Target, a bacterial peroxiredoxin: MMENNKKMLVFCGSDDPSKSFPPFMLGCGAQAMDMELTLFFTLSGLNIIRRGYAERIQLPGAPKTLPEFLQIAKENGARFIACSAAFPILGIKGDDFIEGVEYGGIAEFVSLAEEADVVLTFC

Starting binder, a 66-residue minibinder: SSMSIDELIDKLQKKASEMFKELKDILKNNGEPDDEEFQKLLFKLWDVVVGIIELKEIKREEKEKH

Backbone model:
């Protein structure tokens, strides 16, 4: 019997709290349901994975802080991919991210989306 | 015969899957992520997710004793 490892891909294009928390809450939920999680960060969403930035993003009533959610997703094997095409536009240097972030472009996002069972977008 | 930790995890995973479908439906039906309905259900989903995470941790700790 072949194992069916369902894949969730989340496009994270905004650091607005209402758009930056659901990727992790839904993503960690997917991991709890034994799915593979990939988060693709671009535009202002890149701020979510910059060192020291996530603790400034707050959502009233959230059960955990955003850094805590990031850590849970990472500990459960989530891939965090930063879109390097947005770096020049945003003035971001590649060394400003938390540990373990992979770099990729739009072509990698499209490839991942073709293989994903669930694709969610937060812009 | 008695409910195992695996059966408890499965039960909570099915509940989480149902809530996930509801959340997706809200977004498909002109909902926004800042809608009170979406956020309330999202926070309730997290309670179930915590339960699953805690049970999986207990299961992992039992394996480490072997």
């Amino acid at each position: 019997m072949m194992e069916n490892n369902k894949k969730m891909l989340v496009f994270c294009g905004s650091d607005d709290p209402s758009k930056s928390f659901p990727p992790f809450m839904l993503g960690c939920g997917a991991q709890a349901m034994d799915m593979e999680l990939t988060l693709f960060f671009t535009l202002s969403g890149l701020n979510i994975i910059r060192r020291g930035y996530a603790e400034r993003i707050q959502l009233p009533g959230a059960p955990k802080t955003l850094p805590e959610f990031l850590q849970i997703a990472k500990e459960n094997g989530a891939r965090f991919i930063a879109c390097s095409a947005a770096f020049p536009i945003l003035g971001i240097k590649g060394d400003d991210f938390i540990e373990g972030v992979e770099y990729g472009g739009i072509a990698e996002f499209v490839s991942l989306a073709e293989e994903a069972d669930v694709v969610l977008t937060f812009c | 015969s008695s409910m195992s930790i695996d059966e408890l995890i499965d039960k909570l995973q099915k509940k989480a899957s149902e809530m996930f479908k509801e959340l997706k439906d809200i977004l498909k039906n002109n909902g926004e992520p800042d809608d009170e309905e979406f956020q309330k259900l999202l926070f309730k989903l997290w309670d179930v997710v915590v339960g699953i995470i805690e049970l999986k941790e207990i299961k992992r700790e039992e394996k480490e004793k072997h």

The binder's two helices, joined by a loop, lie against a largely nonpolar site. The target's helical stretch from Ser18 to Met33 runs through it, flanked by strand residues Met8, Val118, Leu120 and Phe122 and by the Leu59 to Lys64 loop, with Phe69 and Ile72 nearby. The target's Asp34 adds a charge at one end. All structures and binding effects here come from computation rather than measurement.

## Variant 1: position 46

Problem: What does p.Trp46Phe do in the binder's second helix?

Solution: The modelled interface deteriorates. Tryptophan touches the target's Met25, Cys28, Pro63, Lys64, Phe69 and Ile72, whereas phenylalanine misses Cys28 and Ile72. Binder Val49 picks up Cys28, but the smaller ring probably leaves this space underfilled.

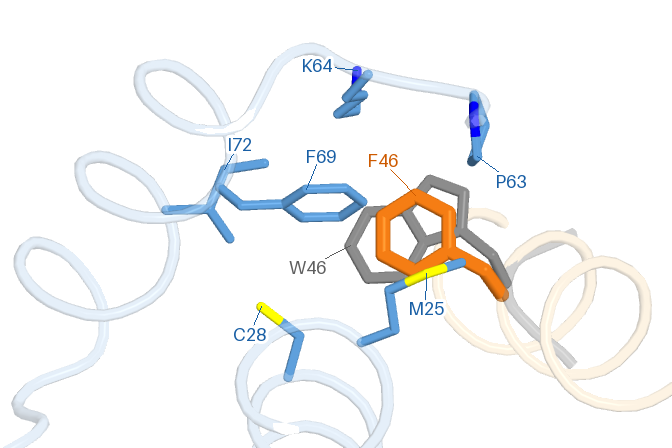
Mutation p.Trp46Phe beside target Met25, Cys28, Pro63, Lys64, Phe69 and Ile72, with the old side chain gray, the new orange and the target's residues blue. Dashes in these pictures mark polar contacts in a single prediction; only those that persist from model to model count as bonds in the text.

## Variant 2: position 38

Problem: How does p.Phe38Met, also in the second helix, fare?

Solution: It is far inferior by the score. Phenylalanine rests against the target's Pro22, while methionine finds no lasting contact, and binder Phe43 loses target Leu59. A flat aromatic face likely suits proline's ring better than a flexible chain does.

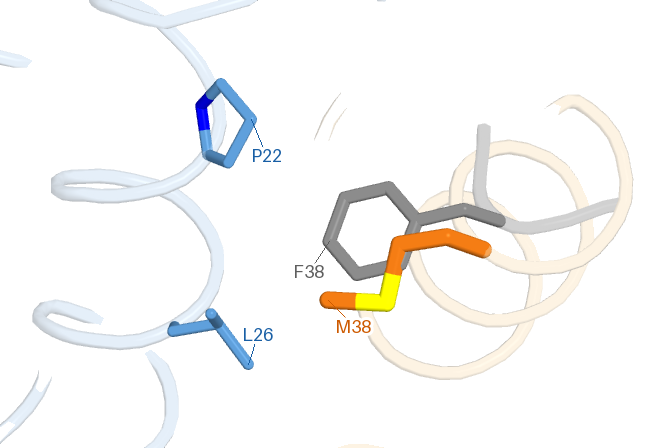
Mutation p.Phe38Met with target Pro22 and Leu26.

## Variant 3: positions 34 and 38

Problem: What if the binder takes p.Asp34Phe in its loop together with p.Phe38Leu?

Solution: The modelled interface deteriorates sharply. Where aspartate only grazed the target's Ser18, the new ring meets Ser18, Pro22 and Leu59. However, Leu38 drops the contact with target Pro22, and binder Pro33 loses target Phe122. The loss at 38 is a plausible cause, though the two mutations are not separated.

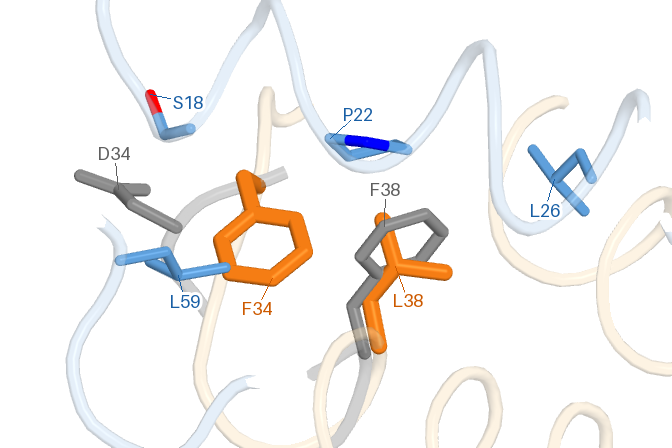
Mutations p.Asp34Phe and p.Phe38Leu with target Ser18, Pro22, Leu26 and Leu59.

## Variant 4: position 13

Problem: What follows from p.Gln13Tyr in the first helix?

Solution: The score hardly moves. Like glutamine, tyrosine lies against the target's Met33 and hydrogen-bonds to its Asp34 and the backbone of Ala32, so it appears to do the same job. Binder Trp46 slips off target Ile72, and the starting design remains the running best.

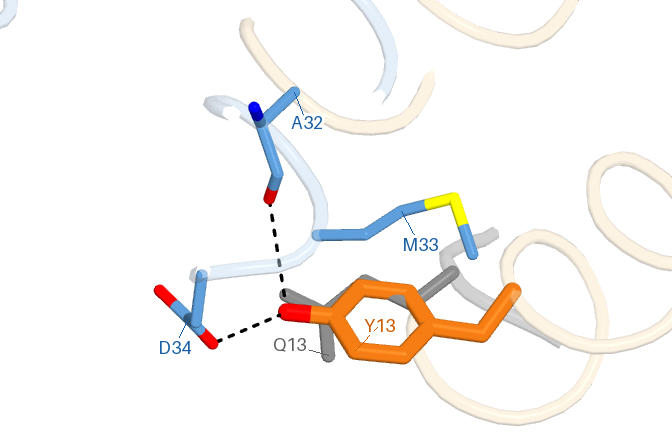
Mutation p.Gln13Tyr with target Ala32, Met33 and Asp34.

## Variant 5: position 34

Problem: What does reversing a charge in the binder's loop with p.Asp34Lys do?

Solution: This variant is superior by the score and becomes the running best, carrying Lys34 forward. Both side chains merely brush the target's Ser18, so contacts do not explain the gain. Removing a negative charge from this acidic stretch of the binder may help.

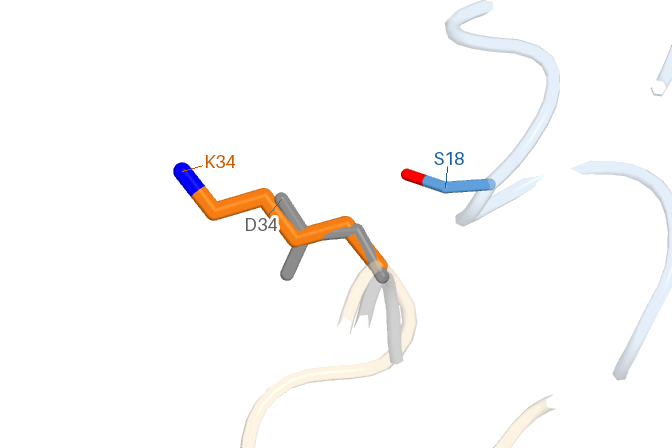
Mutation p.Asp34Lys with target Ser18.

## Variant 6: position 20

Problem: How does p.Phe20Met in the first helix compare with the running best?

Solution: The two are roughly level, and Phe20 stays. The ring touches the target's Met8, Leu26, Val118 and Leu120; methionine keeps Leu26 and trades the others for Ala30 and Met33. This nonpolar patch seems to allow more than one way of packing.

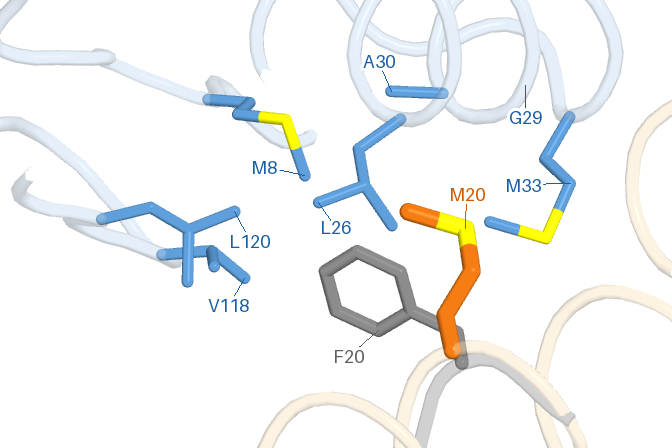
Mutation p.Phe20Met with target Met8, Leu26, Ala30, Met33, Val118 and Leu120.

## Variant 7: positions 14 and 15

Problem: What comes of pairing p.Lys14Gly with p.Lys15Glu in the first helix?

Solution: The modelled interface is essentially unchanged, and both lysines stay. Neither position holds a contact with the target before or after, which may explain why even glycine, usually unfavorable in a helix, is tolerated.

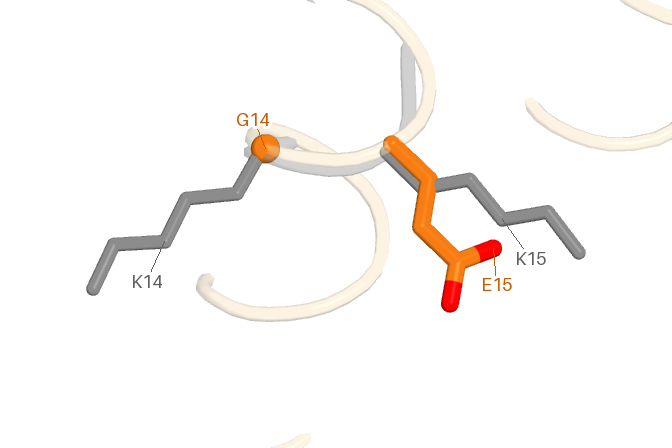
Mutations p.Lys14Gly and p.Lys15Glu, with no target residue near enough to draw.

## Variant 8: position 13

Problem: What happens when p.Gln13Val puts a small nonpolar side chain in the first helix?

Solution: By the score, very little, so Gln13 stays. Valine keeps the target's Met33 but forfeits both hydrogen bonds, suggesting that they contribute little overall. Elsewhere, binder Ala16 loses target Met33 and binder Pro33 gains target Lys19.

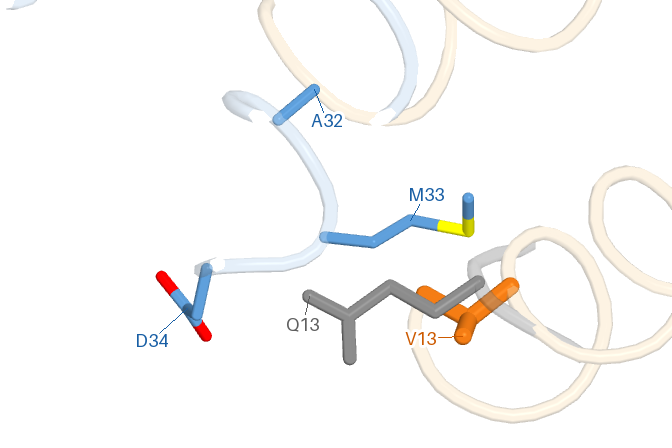
Mutation p.Gln13Val with target Ala32, Met33 and Asp34.

## Variant 9: position 62

Problem: What is the effect of p.Glu62Leu near the end of the second helix?

Solution: The variant ties with the running best and is not kept. Neither side chain settles against the target, so leucine's nonpolar surface presumably has nothing there to cover.

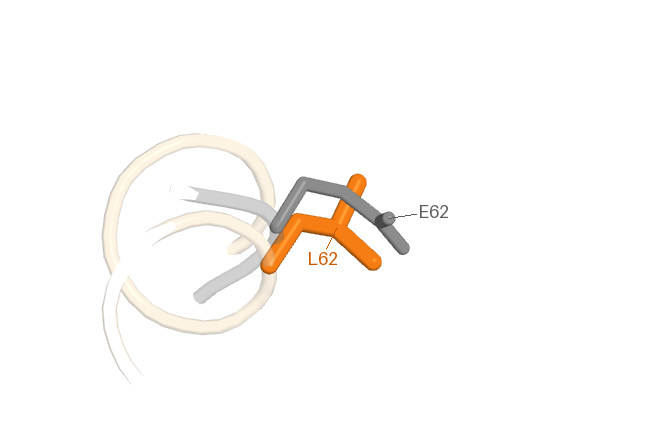
Mutation p.Glu62Leu, with no target residue within drawing range.

## Variant 10: positions 43 and 45

Problem: How do p.Phe43Tyr and p.Leu45Glu fare together in the second helix?

Solution: The pair is inferior by the score. Tyrosine retains the target's Met25, Gly61, Ala62 and Pro63 but loses Leu59. Leu45 only skimmed target Leu26, and glutamate skims Met25, Leu26 and Gly29. A charge beside these nonpolar residues may be costly, though either mutation could be responsible.

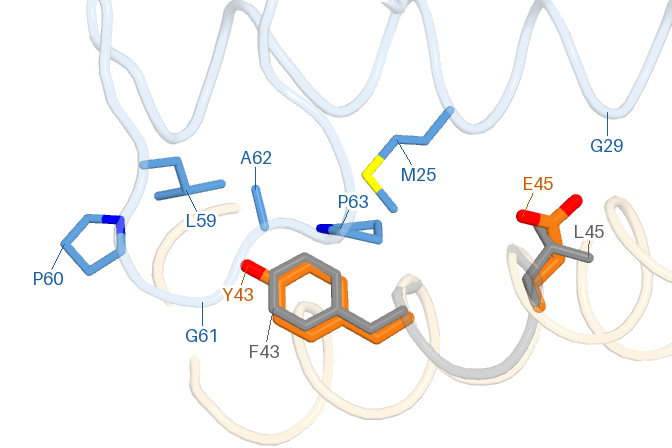
Mutations p.Phe43Tyr and p.Leu45Glu with target Met25, Gly29 and Leu59 through Pro63.

## Variant 11: positions 8 and 45

Problem: What results from p.Leu8Arg in the first helix plus p.Leu45Phe in the second?

Solution: The modelled interface improves, and both mutations join Lys34 in the running best. Position 8 has no stable target contact either way. Phe45 sits against the target's Leu26 and Gly29, where leucine only grazed Leu26. Binder Leu23 also gains Leu26, and binder Phe20 exchanges target Leu120 for Met33. The ring plausibly fills the room left by glycine's lack of a side chain, but neither mutation is tested alone.

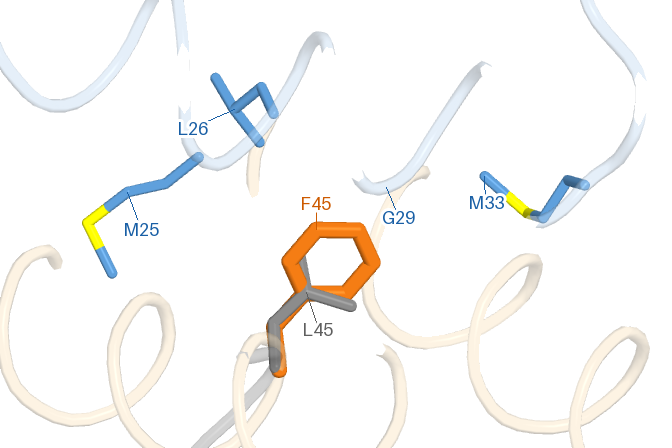
Mutation p.Leu45Phe with target Met25, Leu26, Gly29 and Met33.

## Variant 12: positions 17 and 34

Problem: Where does p.Ser17Gln in the first helix, with p.Lys34Ser in the loop, leave the design?

Solution: It stays about level by the score, and neither is adopted. Glutamine turns serine's glancing touch on the target's Met33 into real packing, without evident benefit. Ser34, like lysine, just brushes target Ser18.

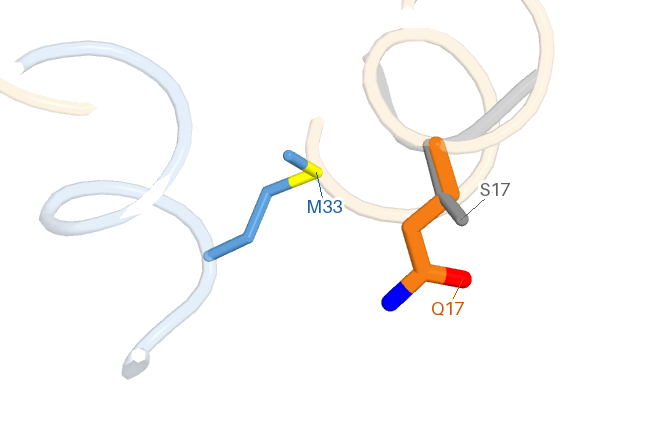
Mutation p.Ser17Gln with target Met33.

## Variant 13: positions 34 and 60

Problem: What if p.Lys34Ser comes instead with p.Arg60Ala in the second helix?

Solution: The modelled interface holds steady, and the running best stands. Position 34 still grazes the target's Ser18, and position 60 has no lasting contact before or after. These two positive charges appear dispensable.

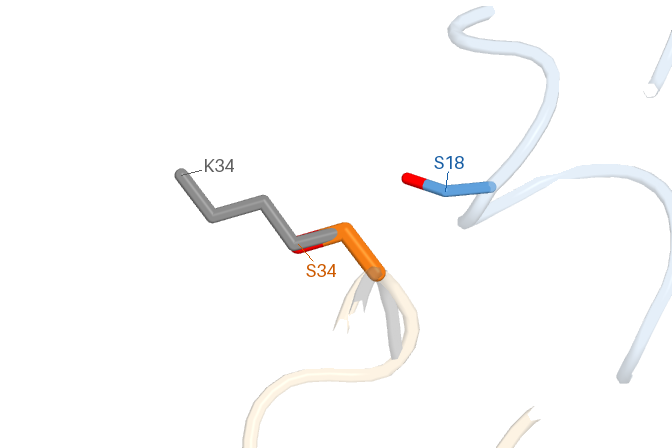
Mutation p.Lys34Ser with target Ser18.

## Variant 14: positions 6 and 50

Problem: What do p.Asp6Ser in the first helix and p.Val50Glu in the second do together?

Solution: They make no clear difference to the score and are dropped. Position 6 stays off the target. Glu50 forms a salt bridge with the target's Lys64, whereas valine had no regular partner, yet the pair gains nothing overall.

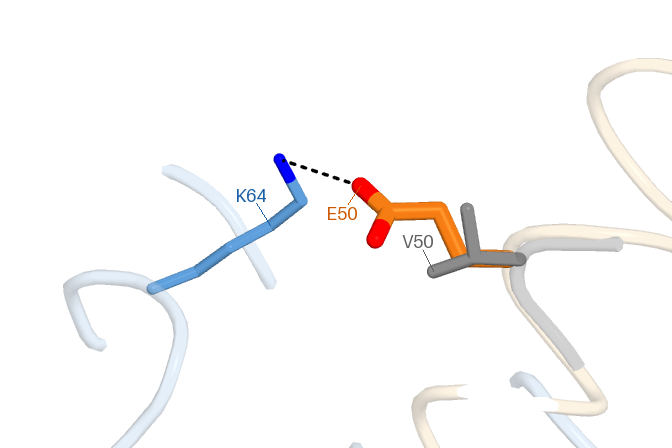
Mutation p.Val50Glu with target Lys64.

## Variant 15: position 17

Problem: How does p.Ser17Gln fare alone?

Solution: It is comparable to the running best, so Ser17 stays. The longer side chain again lies against the target's Met33. Other binder residues already cover that methionine, so further contact may add little.

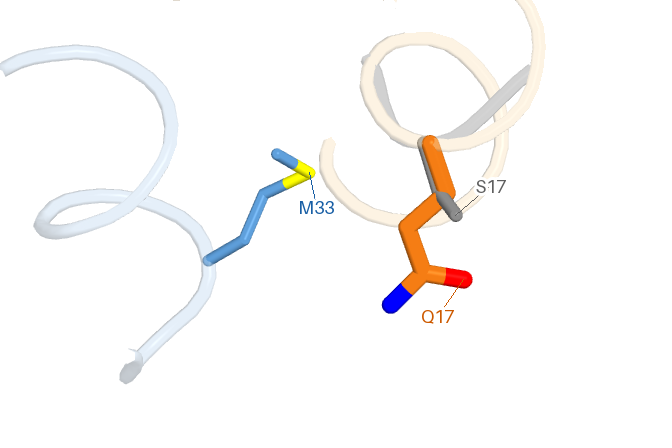
The single mutation p.Ser17Gln with target Met33.

## Variant 16: position 16

Problem: What about p.Ala16Arg, one residue earlier in the first helix?

Solution: The variant is markedly inferior by the score. Arginine touches the target's Met33 as alanine does, but other contacts shift. Binder Gln13 loses its hydrogen bond to target Asp34, Phe20 swaps target Met33 for Leu120, and Leu23 loses target Leu26, while binder Pro33 gains target Lys19. A long, charged side chain probably crowds a snug nonpolar spot and displaces the helix.

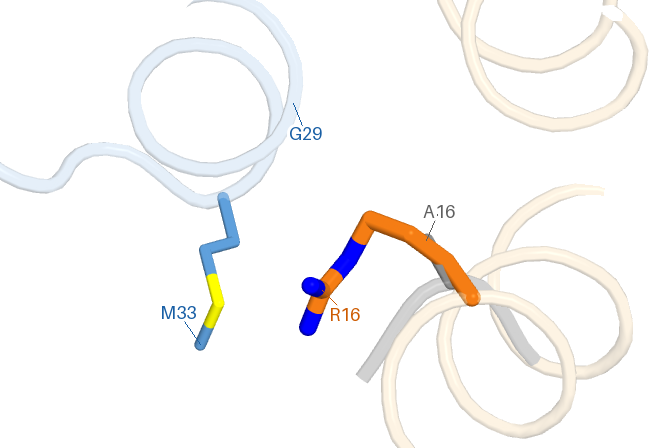
Mutation p.Ala16Arg with target Gly29 and Met33.

## Variant 17: position 50

Problem: What does p.Val50Glu do by itself?

Solution: The modelled interface neither improves nor deteriorates appreciably, and Val50 stays. The salt bridge to the target's Lys64 appears again. Such pairs often bring little net benefit, since both charges must give up favorable contact with water.

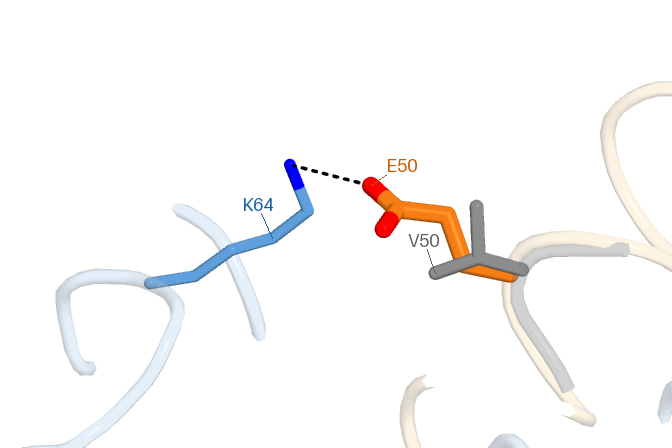
The single mutation p.Val50Glu with target Lys64.

## Variant 18: position 34

Problem: How does p.Lys34Ser perform with no partner mutation?

Solution: The score is much the same, and Lys34 stays. Both residues only skim the target's Ser18. Since serine matches lysine, the earlier gain may owe more to losing aspartate than to adding a positive charge.

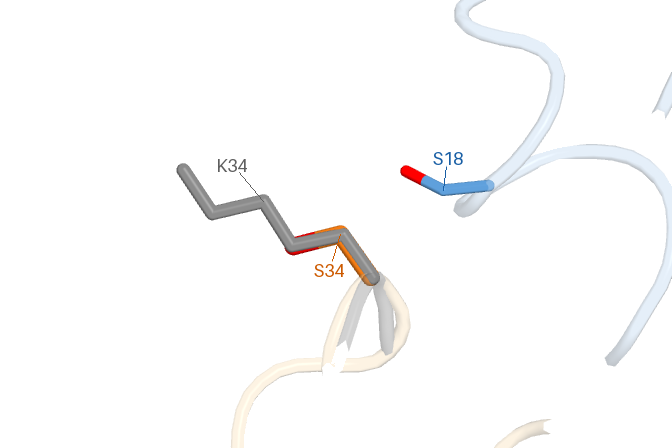
The single mutation p.Lys34Ser with target Ser18.

## Variant 19: positions 38 and 43

Problem: What follows when p.Phe38Leu and p.Phe43Gln replace two rings in the second helix?

Solution: The modelled interface deteriorates. Leu38 loses the target's Pro22, and Gln43 merely grazes Met25, Gly61 and Pro63, where phenylalanine packed against these plus Leu59 and Ala62. Binder Trp46 also loses target Lys64 and Ile72. New contacts, from binder Phe20 to target Ala30 and binder Lys24 to target Val118, apparently cannot compensate. Each mutation's share is unresolved.

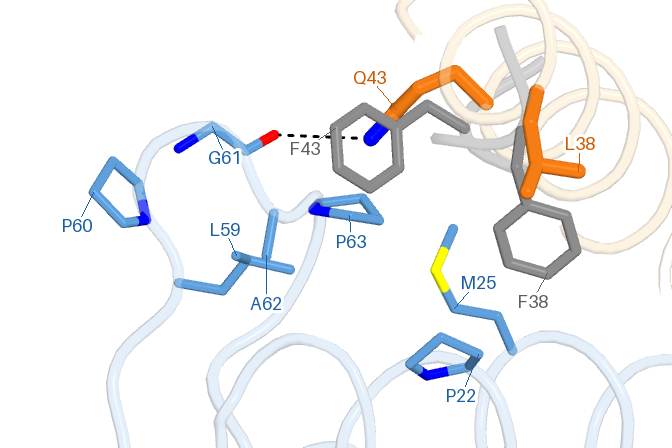
Mutations p.Phe38Leu and p.Phe43Gln with target Pro22, Met25 and Leu59 through Pro63.

## The overall best

Variant 11, carrying p.Leu8Arg, p.Asp34Lys and p.Leu45Phe, is the overall best. It is superior to the starting design by the score, and its interface is predicted with confidence.

Final binder: SSMSIDERIDKLQKKASEMFKELKDILKNNGEPKDEEFQKLLFKFWDVVVGIIELKEIKREEKEKH

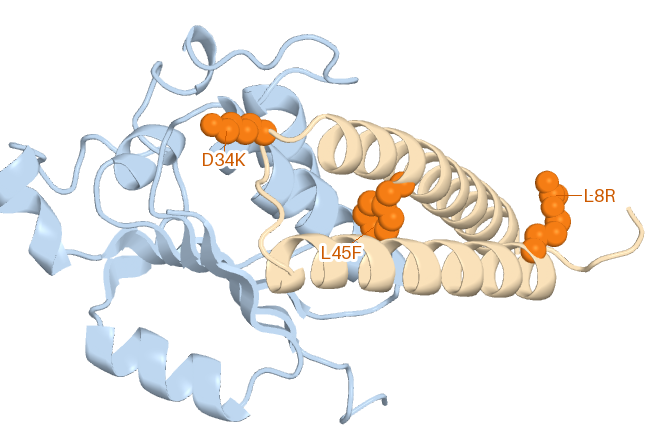
The whole final complex, with the target pale blue, the binder pale orange and the side chains that differ from the start as orange spheres.

## What this target wants

The predictions favor large aromatic side chains along the binder's second helix: Phe38 against the target's Pro22, and Trp46 spanning from its Met25 and Cys28 to Phe69 and Ile72. They also favor Phe43 against the target's Leu59 to Pro63 loop and Phe45 over its Leu26 and Gly29, although that evidence comes from paired mutations. Binder Leu42, Val49 and Ile52 extend the nonpolar face, and Lys56 pairs with target Asp34, but none of these is varied.

On the first helix, small alanine is favored at 16, position 20 accepts phenylalanine or methionine, and position 13 accepts glutamine, tyrosine or valine, all touching target Met33. In the binder's loop, lysine at 34 is preferred to aspartate, and serine does about as well as lysine.

The models argue against giving up the ring at 38, shrinking the one at 46, placing a bulky charge at 16 and, less certainly, making 43 or 45 more polar. Extra contact at 17 and a salt bridge at 50 bring no clear gain in predicted binding.